The target is the fungal molybdopterin synthase sulfur carrier subunit.

Target sequence: MAGVRPPPGHFVLLYFASAHTCTGRESEFFSAPMTIAELCKRLQLQYPGIGKILQSSTLTINLDYVPDNAASTAIQEGDEIAIIPPVSSG

Starting antibody Fv, numbered sequentially along each chain: VH: EVQLVQSGAEVKKPGASVKVSCKASGYSFSHSFIHWVRQAPGQGLEWIGGIIPGSGAAVYRRKFQGRVTMTADTSTSTVYMELSSLRSEDTAVYYCARNERRGQLPVWGQGTLVTVSS VL: DVQVTQSPSSLSASVGDRVTITCRSSQSNSAGFGSKRMSWYLHKPGKAPQLLIYEATKRASGVPDRFSGSGSGTDFTLTISSLQPEDFATYYCMQLSLTDSTFGQGTKVEIK

In silico complex, binder last:
Amino acid sequence: MAGVRPPPGHFVLLYFASAHTCTGRESEFFSAPMTIAELCKRLQLQYPGIGKILQSSTLTINLDYVPDNAASTAIQEGDEIAIIPPVSSG
Amino acid sequence: EVQLVQSGAEVKKPGASVKVSCKASGYSFSHSFIHWVRQAPGQGLEWIGGIIPGSGAAVYRRKFQGRVTMTADTSTSTVYMELSSLRSEDTAVYYCARNERRGQLPVWGQGTLVTVSS
Amino acid sequence: DVQVTQSPSSLSASVGDRVTITCRSSQSNSAGFGSKRMSWYLHKPGKAPQLLIYEATKRASGVPDRFSGSGSGTDFTLTISSLQPEDFATYYCMQLSLTDSTFGQGTKVEIK
Repeated sequence: MAGVRPPPGHFVLLYFASAHTCTGRESEFFSAPMTIAELCKRLQLQYPGIGKILQSSTLTINLDYVPDNAASTAIQEGDEIAIIPPVSSG
Repeated sequence: EVQLVQSGAEVKKPGASVKVSCKASGYSFSHSFIHWVRQAPGQGLEWIGGIIPGSGAAVYRRKFQGRVTMTADTSTSTVYMELSSLRSEDTAVYYCARNERRGQLPVWGQGTLVTVSS
Repeated sequence: DVQVTQSPSSLSASVGDRVTITCRSSQSNSAGFGSKRMSWYLHKPGKAPQLLIYEATKRASGVPDRFSGSGSGTDFTLTISSLQPEDFATYYCMQLSLTDSTFGQGTKVEIK
């Protein structure tokens, strides 16, 4: 899949595994800026069931891990965010 | 000091599989994305994919989808890359590299030569 | 897949020369997408690649001031202001992404 390029003023969110299944999307654009906390709240309003997936998922900004205590981290224009649920067997 | 130490050179026949290891030391292993990159003789660097060890989540370049599997063992701080259905063009030096903040790959393993020959 | 094209493929230079290497991404970016993901590496035979520049313009720790990066969008440049004997190597740009990380083809810098 070719890289996903957000339009001006936006960032891109990538959905992997169960996050892809839950949303029906591989990616989505959102207006920047916002925080990780604001993004997660918005996703929970938009996609029923994503809250549970988010609780168990690794989140990254430009491949950098976002720890649970960093929910106020700002997402900037042009950033690539990923929701990466754990591999199954859990 | 952060180090990545890879397993030794391998010689394989076409159709076989190879599993290369990359052992990390000197940092928190679970959350750093580990990239795999190769260089065939006379060619440039080629990204294969990577893994977040703690979650086991992996992403692969489309070209390698279906032939590559990346895994991690957090108890030994080791990631593995397994490449199956080997072909002669898979002959290369394979590197692991640790993702650092802001898109940096400052720490690389020493490389593992994999030779695929009849 | 995103393609990243380096030029030149090789060059010959003398110690003290100014060297310029360019990378172009095949897809137009808006809003700094490419800049945040563009890095430059030095690679010598038998050694692991060495990070020089990240986020298009920022020198990695320990990298001498003679190395600088510039550019945005689709066009990026690595400059070595005064080539030193240890700088003869192959240079790669890399565009980092979870779905499509891509290296340029490389630029071999050889002694004249």

Every structure and change in binding here is predicted, not measured.

Q: What are light-chain A31E and R37T likely to do to binding?

A: Likely nothing, so the starting sequence remains the working design. Light-chain Arg37 hydrogen-bonds to target Asn62 and the Gly78 backbone, while Ala31 only grazes target Glu77 and Gly78. Neither replacement holds a steady contact. Heavy-chain Ile52 gains packing on target Ile84, which may help offset the loss.

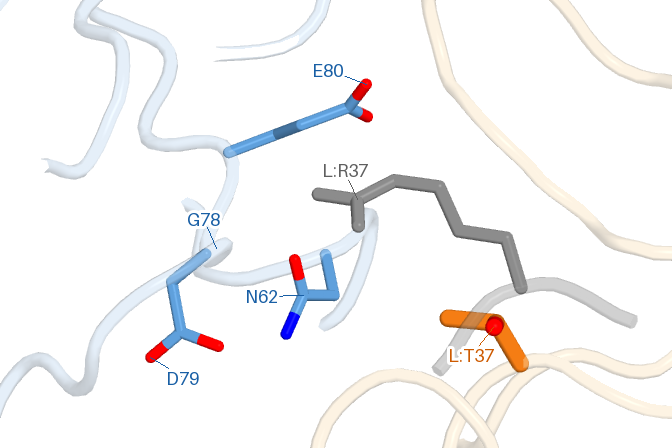
Light-chain R37T near target Asn62, Gly78 and Glu80, with the old side chain in gray, the new one in orange and target residues in blue. Only one of the repeated predictions is pictured each time, with dashes for its possible hydrogen bonds; some don't hold up in repeat predictions, and the text doesn't count them.

Q: Judge the light-chain S30I and R37H variant: does predicted binding drop?

A: No, it holds steady, and neither substitution is kept. Light-chain His37 preserves arginine's hydrogen bonds to target Asn62 and the Gly78 backbone. Light-chain Ile30, lacking serine's hydroxyl, gives up a bond to the target's Pro6 backbone and rests against its Val4, apparently an even trade.

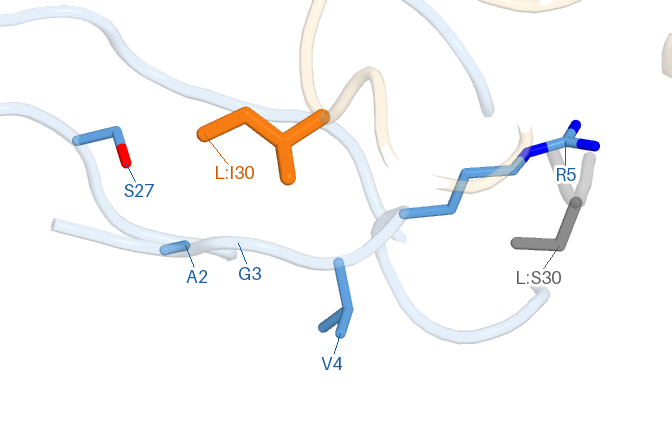
Light-chain S30I near target Val4 and Arg5, with the old binder overlaid on the new pose.

Q: Sort heavy-chain F33N with light-chain A31T: stronger binder, weaker binder, or no change?

A: A much weaker binder, by prediction, and the pair is dropped. Heavy-chain Phe33 lies against target Leu63, and light-chain Ala31 is hardly in contact. The variant cannot be placed reliably, so its contacts are unknown. Replacing an aromatic ring beside leucine with a small polar amide is a plausible cause, though this round doesn't isolate it.

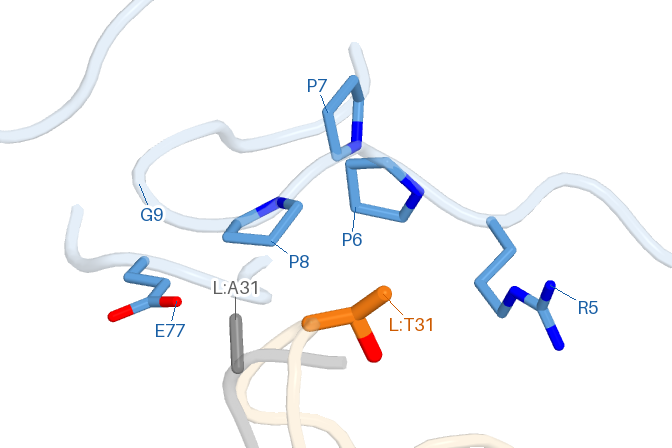
Light-chain A31T near target Arg5, Pro6, Pro7, Pro8 and Glu77.

Q: What are heavy-chain G56A and light-chain N29I likely to do to binding?

A: Likely nothing, and the working design stays. Heavy-chain position 56 only brushes target Val87, with or without the added methyl. Light-chain Ile29 leans on target Arg5 as asparagine does, suggesting that this contact needs no polar group.

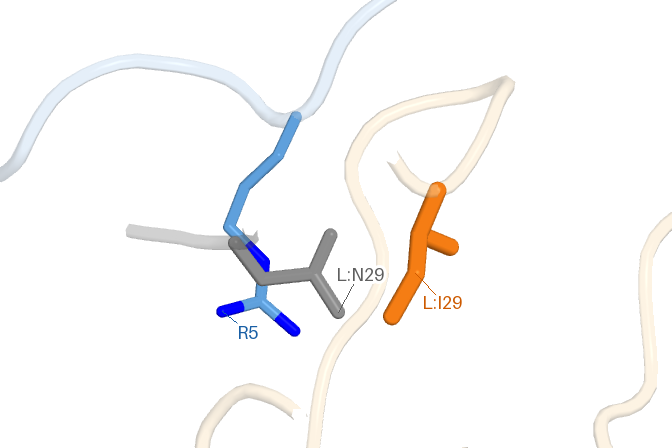
Light-chain N29I beside target Arg5, with the old binder overlaid on the new pose.

Q: Judge heavy-chain R101G: does modelled binding fall?

A: No, it stays level, and arginine is retained. Heavy-chain Arg101 sits against target Asp64, whereas glycine hydrogen-bonds to that residue through its backbone. Despite the nearby acid, a positive side chain seems dispensable here.

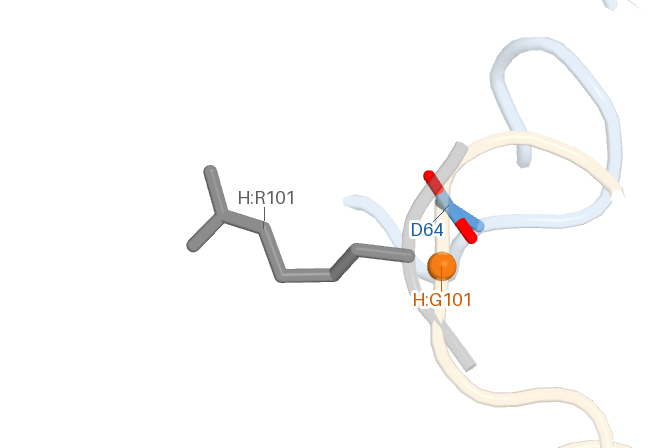
Heavy-chain R101G beside target Asp64.

Q: Which bin does light-chain Q95E belong in: stronger binder, weaker binder, or no change?

A: Stronger binder, as predicted by the model, and Q95E enters the working design. Light-chain Gln95 scarcely meets target Arg5, but glutamate settles against it and forms a salt bridge. The two side chains are nearly the same size, so the negative charge is the likely reason. Nearby, light-chain Ala31 gains a backbone-to-backbone hydrogen bond with target Pro6, while light-chain Asn29 loses its packing against target Arg5.

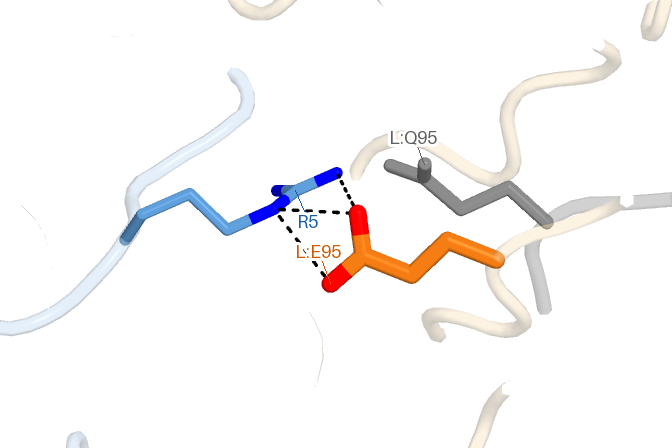
Light-chain Q95E beside target Arg5.

Q: What are heavy-chain A57V and light-chain G32S likely to do to binding?

A: Likely enhance it, and both carry forward. Heavy-chain Ala57 has no lasting contact in the working design, while the larger, branched valine reaches hydrophobic Phe16 and Ile84 on the target's strands. Light-chain position 32 goes from skimming target Arg5 to hydrogen-bonding with the target's Glu77 backbone. Either substitution, or both, could account for the gain.

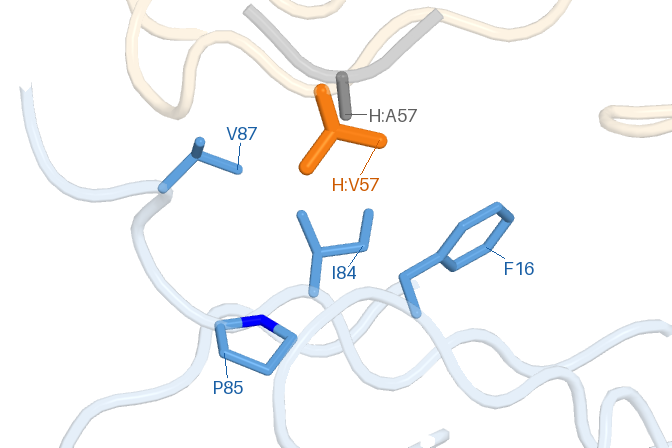
Heavy-chain A57V near target Phe16, Ile84, Pro85 and Val87.

Q: Judge light-chain T99D: is binding expected to drop?

A: No, it holds steady, so threonine stays. Light-chain Thr99 touches target Met1 and Leu14. Aspartate keeps Leu14, swaps Met1 for Ala2 and hydrogen-bonds to the target's Gly3 backbone. Meanwhile light-chain Leu96 and Leu98 lose their packing with target Leu63 and Leu14, respectively, perhaps cancelling any benefit.

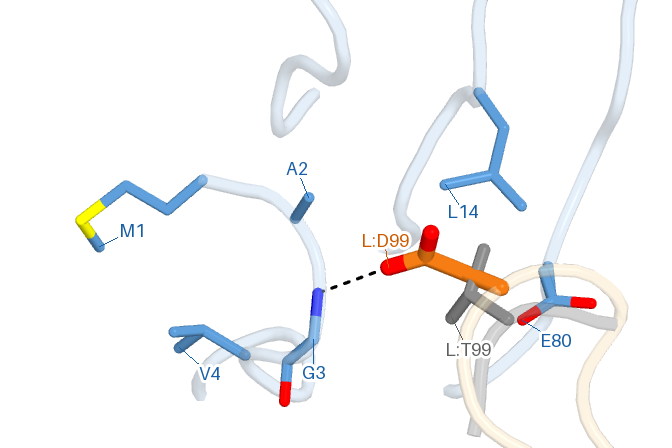
Light-chain T99D near target Met1, Ala2, Gly3 and Leu14.

Q: Sort light-chain A31G with D100T: stronger, weaker, or no change?

A: No change is predicted, and neither is adopted. Light-chain Ala31 now only grazes target Glu77, and glycine is similarly detached. Light-chain Asp100 rests on target Gly3, while threonine merely brushes target Met1. With contacts this sparse, there is probably little to lose.

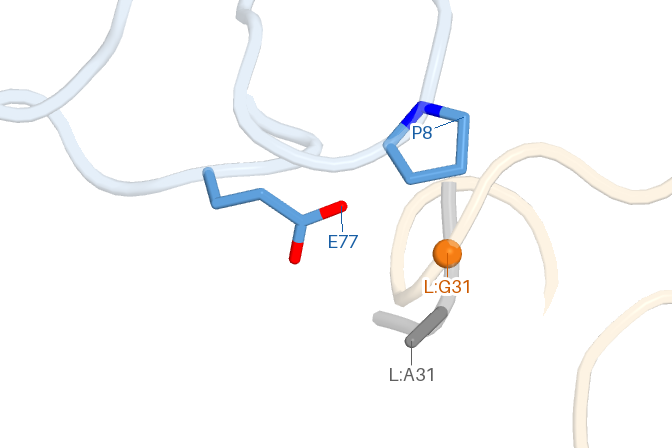
Light-chain A31G near target Pro8 and Glu77.

Q: What effect are light-chain F33Y and T99Y likely to have on binding?

A: Likely none, leaving the working design as it is. Light-chain Tyr33 covers target Arg5, Pro6 and Gly78 just as phenylalanine does. Light-chain Tyr99 keeps target Leu14, leaves Met1, reaches Val4 and hydrogen-bonds to Glu26. Light-chain Leu98 loses its hold on target Leu14, however, so the bigger ring may simply redistribute the packing.

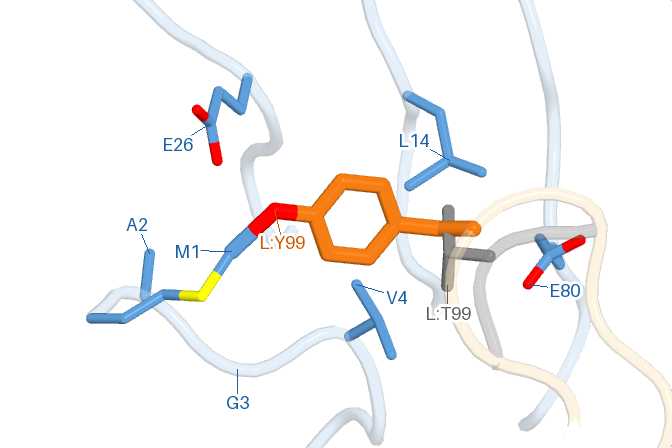
Light-chain T99Y near target Met1, Val4, Leu14 and Glu26.

Q: Judge heavy-chain R102N with light-chain S30E: does predicted binding drop?

A: Yes, it drops, and both are set aside. Heavy-chain Arg102 makes a backbone hydrogen bond to target Asp64 that disappears with asparagine, perhaps because the loop shifts. Light-chain Ser30 now hydrogen-bonds to target Glu77, whereas glutamate only skims target Pro8 and may be repelled by Glu77. This round cannot separate the two losses.

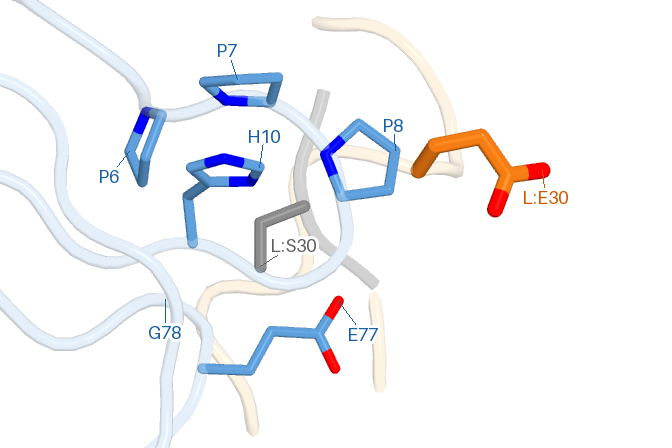
Light-chain S30E near target Pro6, Pro8 and Glu77.

Q: Sort heavy-chain N99W with light-chain T99Y: stronger binder, weaker binder, or no change?

A: A far weaker binder in the prediction, so neither is kept. Heavy-chain Trp99 meets target Leu63 as asparagine does. Light-chain Tyr99 leaves target Met1 but contacts Val4, Leu14 and Phe16 and hydrogen-bonds to Glu26. These contacts don't explain the fall. Since T99Y is tolerated alongside light-chain F33Y, suspicion falls on tryptophan, which may be too bulky for its site.

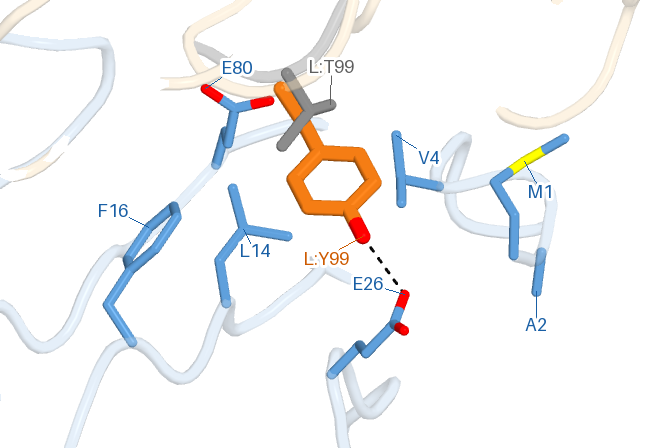
Light-chain T99Y near target Val4, Leu14, Phe16 and Glu26.

Q: What are light-chain F33Y and S97G likely to do to binding?

A: Likely nothing, and the working design is unchanged. Light-chain Tyr33 retains the ring's packing and adds a hydrogen bond to target Arg5. Light-chain Gly97, with no hydroxyl, forfeits serine's bond to target Glu80. The two may balance, or neither may matter much.

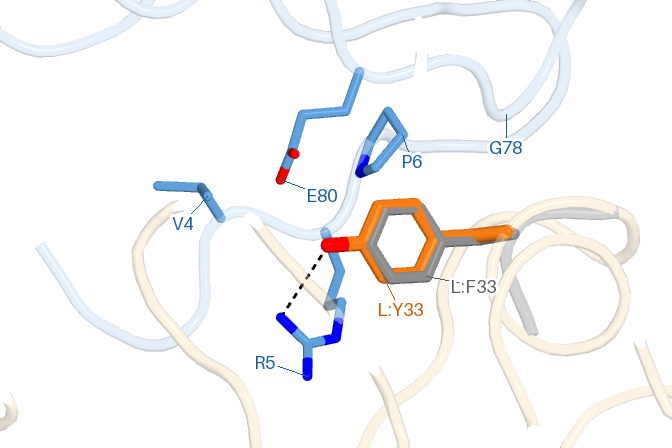
Light-chain F33Y near target Arg5, Pro6 and Gly78.

Q: Judge heavy-chain H31N with light-chain N29H: does computed binding decline?

A: No, it stays about the same, and neither carries forward. Heavy-chain Asn31 lies against target Tyr65 as histidine does, adding a backbone hydrogen bond. Light-chain His29 rests on target Arg5, which asparagine only brushes. Both additions involve target loops, where competition from water may limit their value.

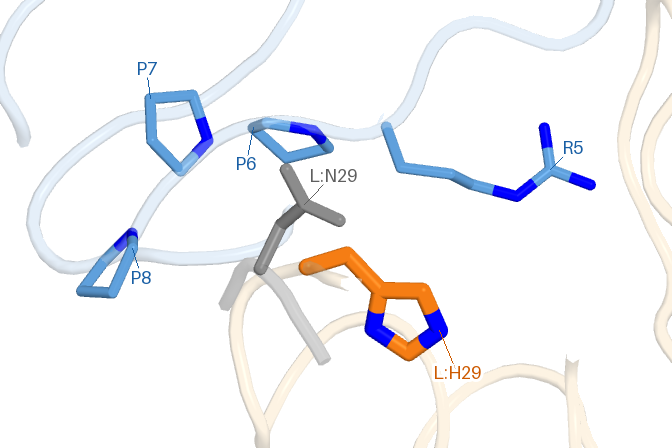
Light-chain N29H near target Arg5, Pro6, Pro7 and Pro8.

Q: Which bin fits heavy-chain I52Y with V57I: stronger binder, weaker binder, or no change?

A: Stronger binder, by prediction, and both join the working design. Heavy-chain Ile52 contacts target Ile84. Tyrosine keeps that contact, spreads across target Thr60, Leu63 and Tyr65, and hydrogen-bonds to Thr60 and the Leu63 backbone. A ring tipped with a hydroxyl seems well suited to this partly greasy, partly polar patch.

Heavy-chain Ile57 meets target Phe16 and Ile84 as valine does. Elsewhere, heavy-chain Ser30 and light-chain Ser32 gain backbone hydrogen bonds to target Tyr65 and Glu77, respectively. Tyrosine makes the more visible change, but neither substitution is tested alone.

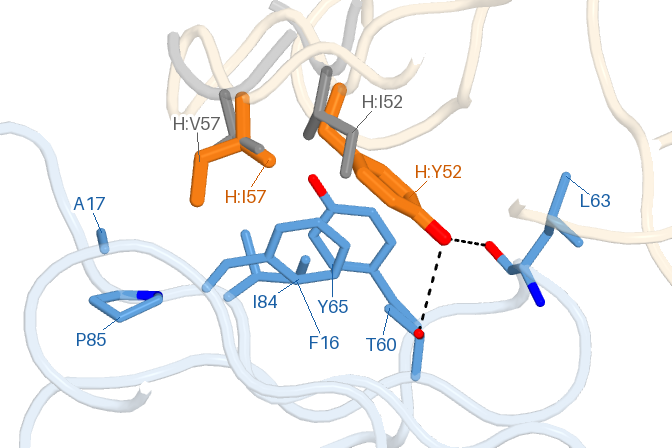
Heavy-chain I52Y and V57I near target Phe16, Thr60, Leu63, Tyr65 and Ile84.

The best design overall carries heavy-chain I52Y and A57I with light-chain G32S and Q95E, and is predicted to bind far better than the start.

Final sequence: VH: EVQLVQSGAEVKKPGASVKVSCKASGYSFSHSFIHWVRQAPGQGLEWIGGIYPGSGIAVYRRKFQGRVTMTADTSTSTVYMELSSLRSEDTAVYYCARNERRGQLPVWGQGTLVTVSS VL: DVQVTQSPSSLSASVGDRVTITCRSSQSNSASFGSKRMSWYLHKPGKAPQLLIYEATKRASGVPDRFSGSGSGTDFTLTISSLQPEDFATYYCMELSLTDSTFGQGTKVEIK

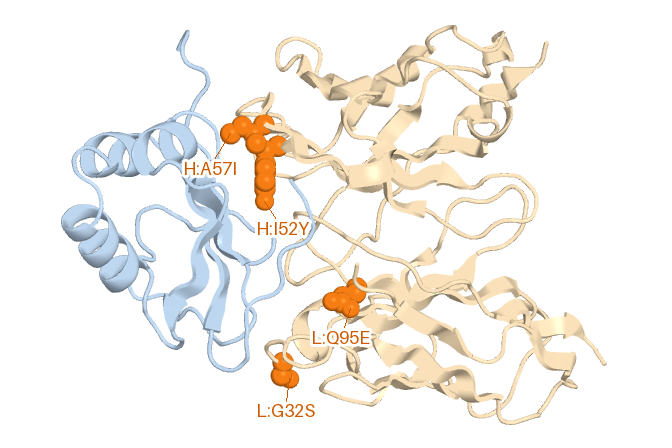
The whole final complex, with the target in pale blue, the binder in pale orange and side chains that differ from the start as orange spheres.

For this target, the predictions favor hydrophobic cover over its Leu14, Phe16, Leu63 and Ile84. That comes from aromatic heavy-chain Phe33 and Tyr52, branched side chains at heavy-chain positions 57 and 59, and light-chain Leu96 and Leu98. Tyrosine at heavy-chain 52 also offers a hydrogen bond to target Thr60.

Around that patch, they favor an acid at light-chain 95 to pair with target Arg5, an aromatic ring at light-chain 33, and small polar residues at light-chain 30 and 32 near target Glu77. Light-chain Lys36 and Arg37 form salt bridges with target Asp79 and Glu80, although Arg37 appears replaceable in the starting design, as does heavy-chain Arg101.

The predictions argue against a small polar residue at heavy-chain 33, a bulky one at heavy-chain 99, and an acid at light-chain 30 combined with asparagine at heavy-chain 102. Each of these cautions is inferred from paired substitutions. Extra hydrogen bonds often leave predicted binding unchanged, so weigh each new contact against what shifts around it.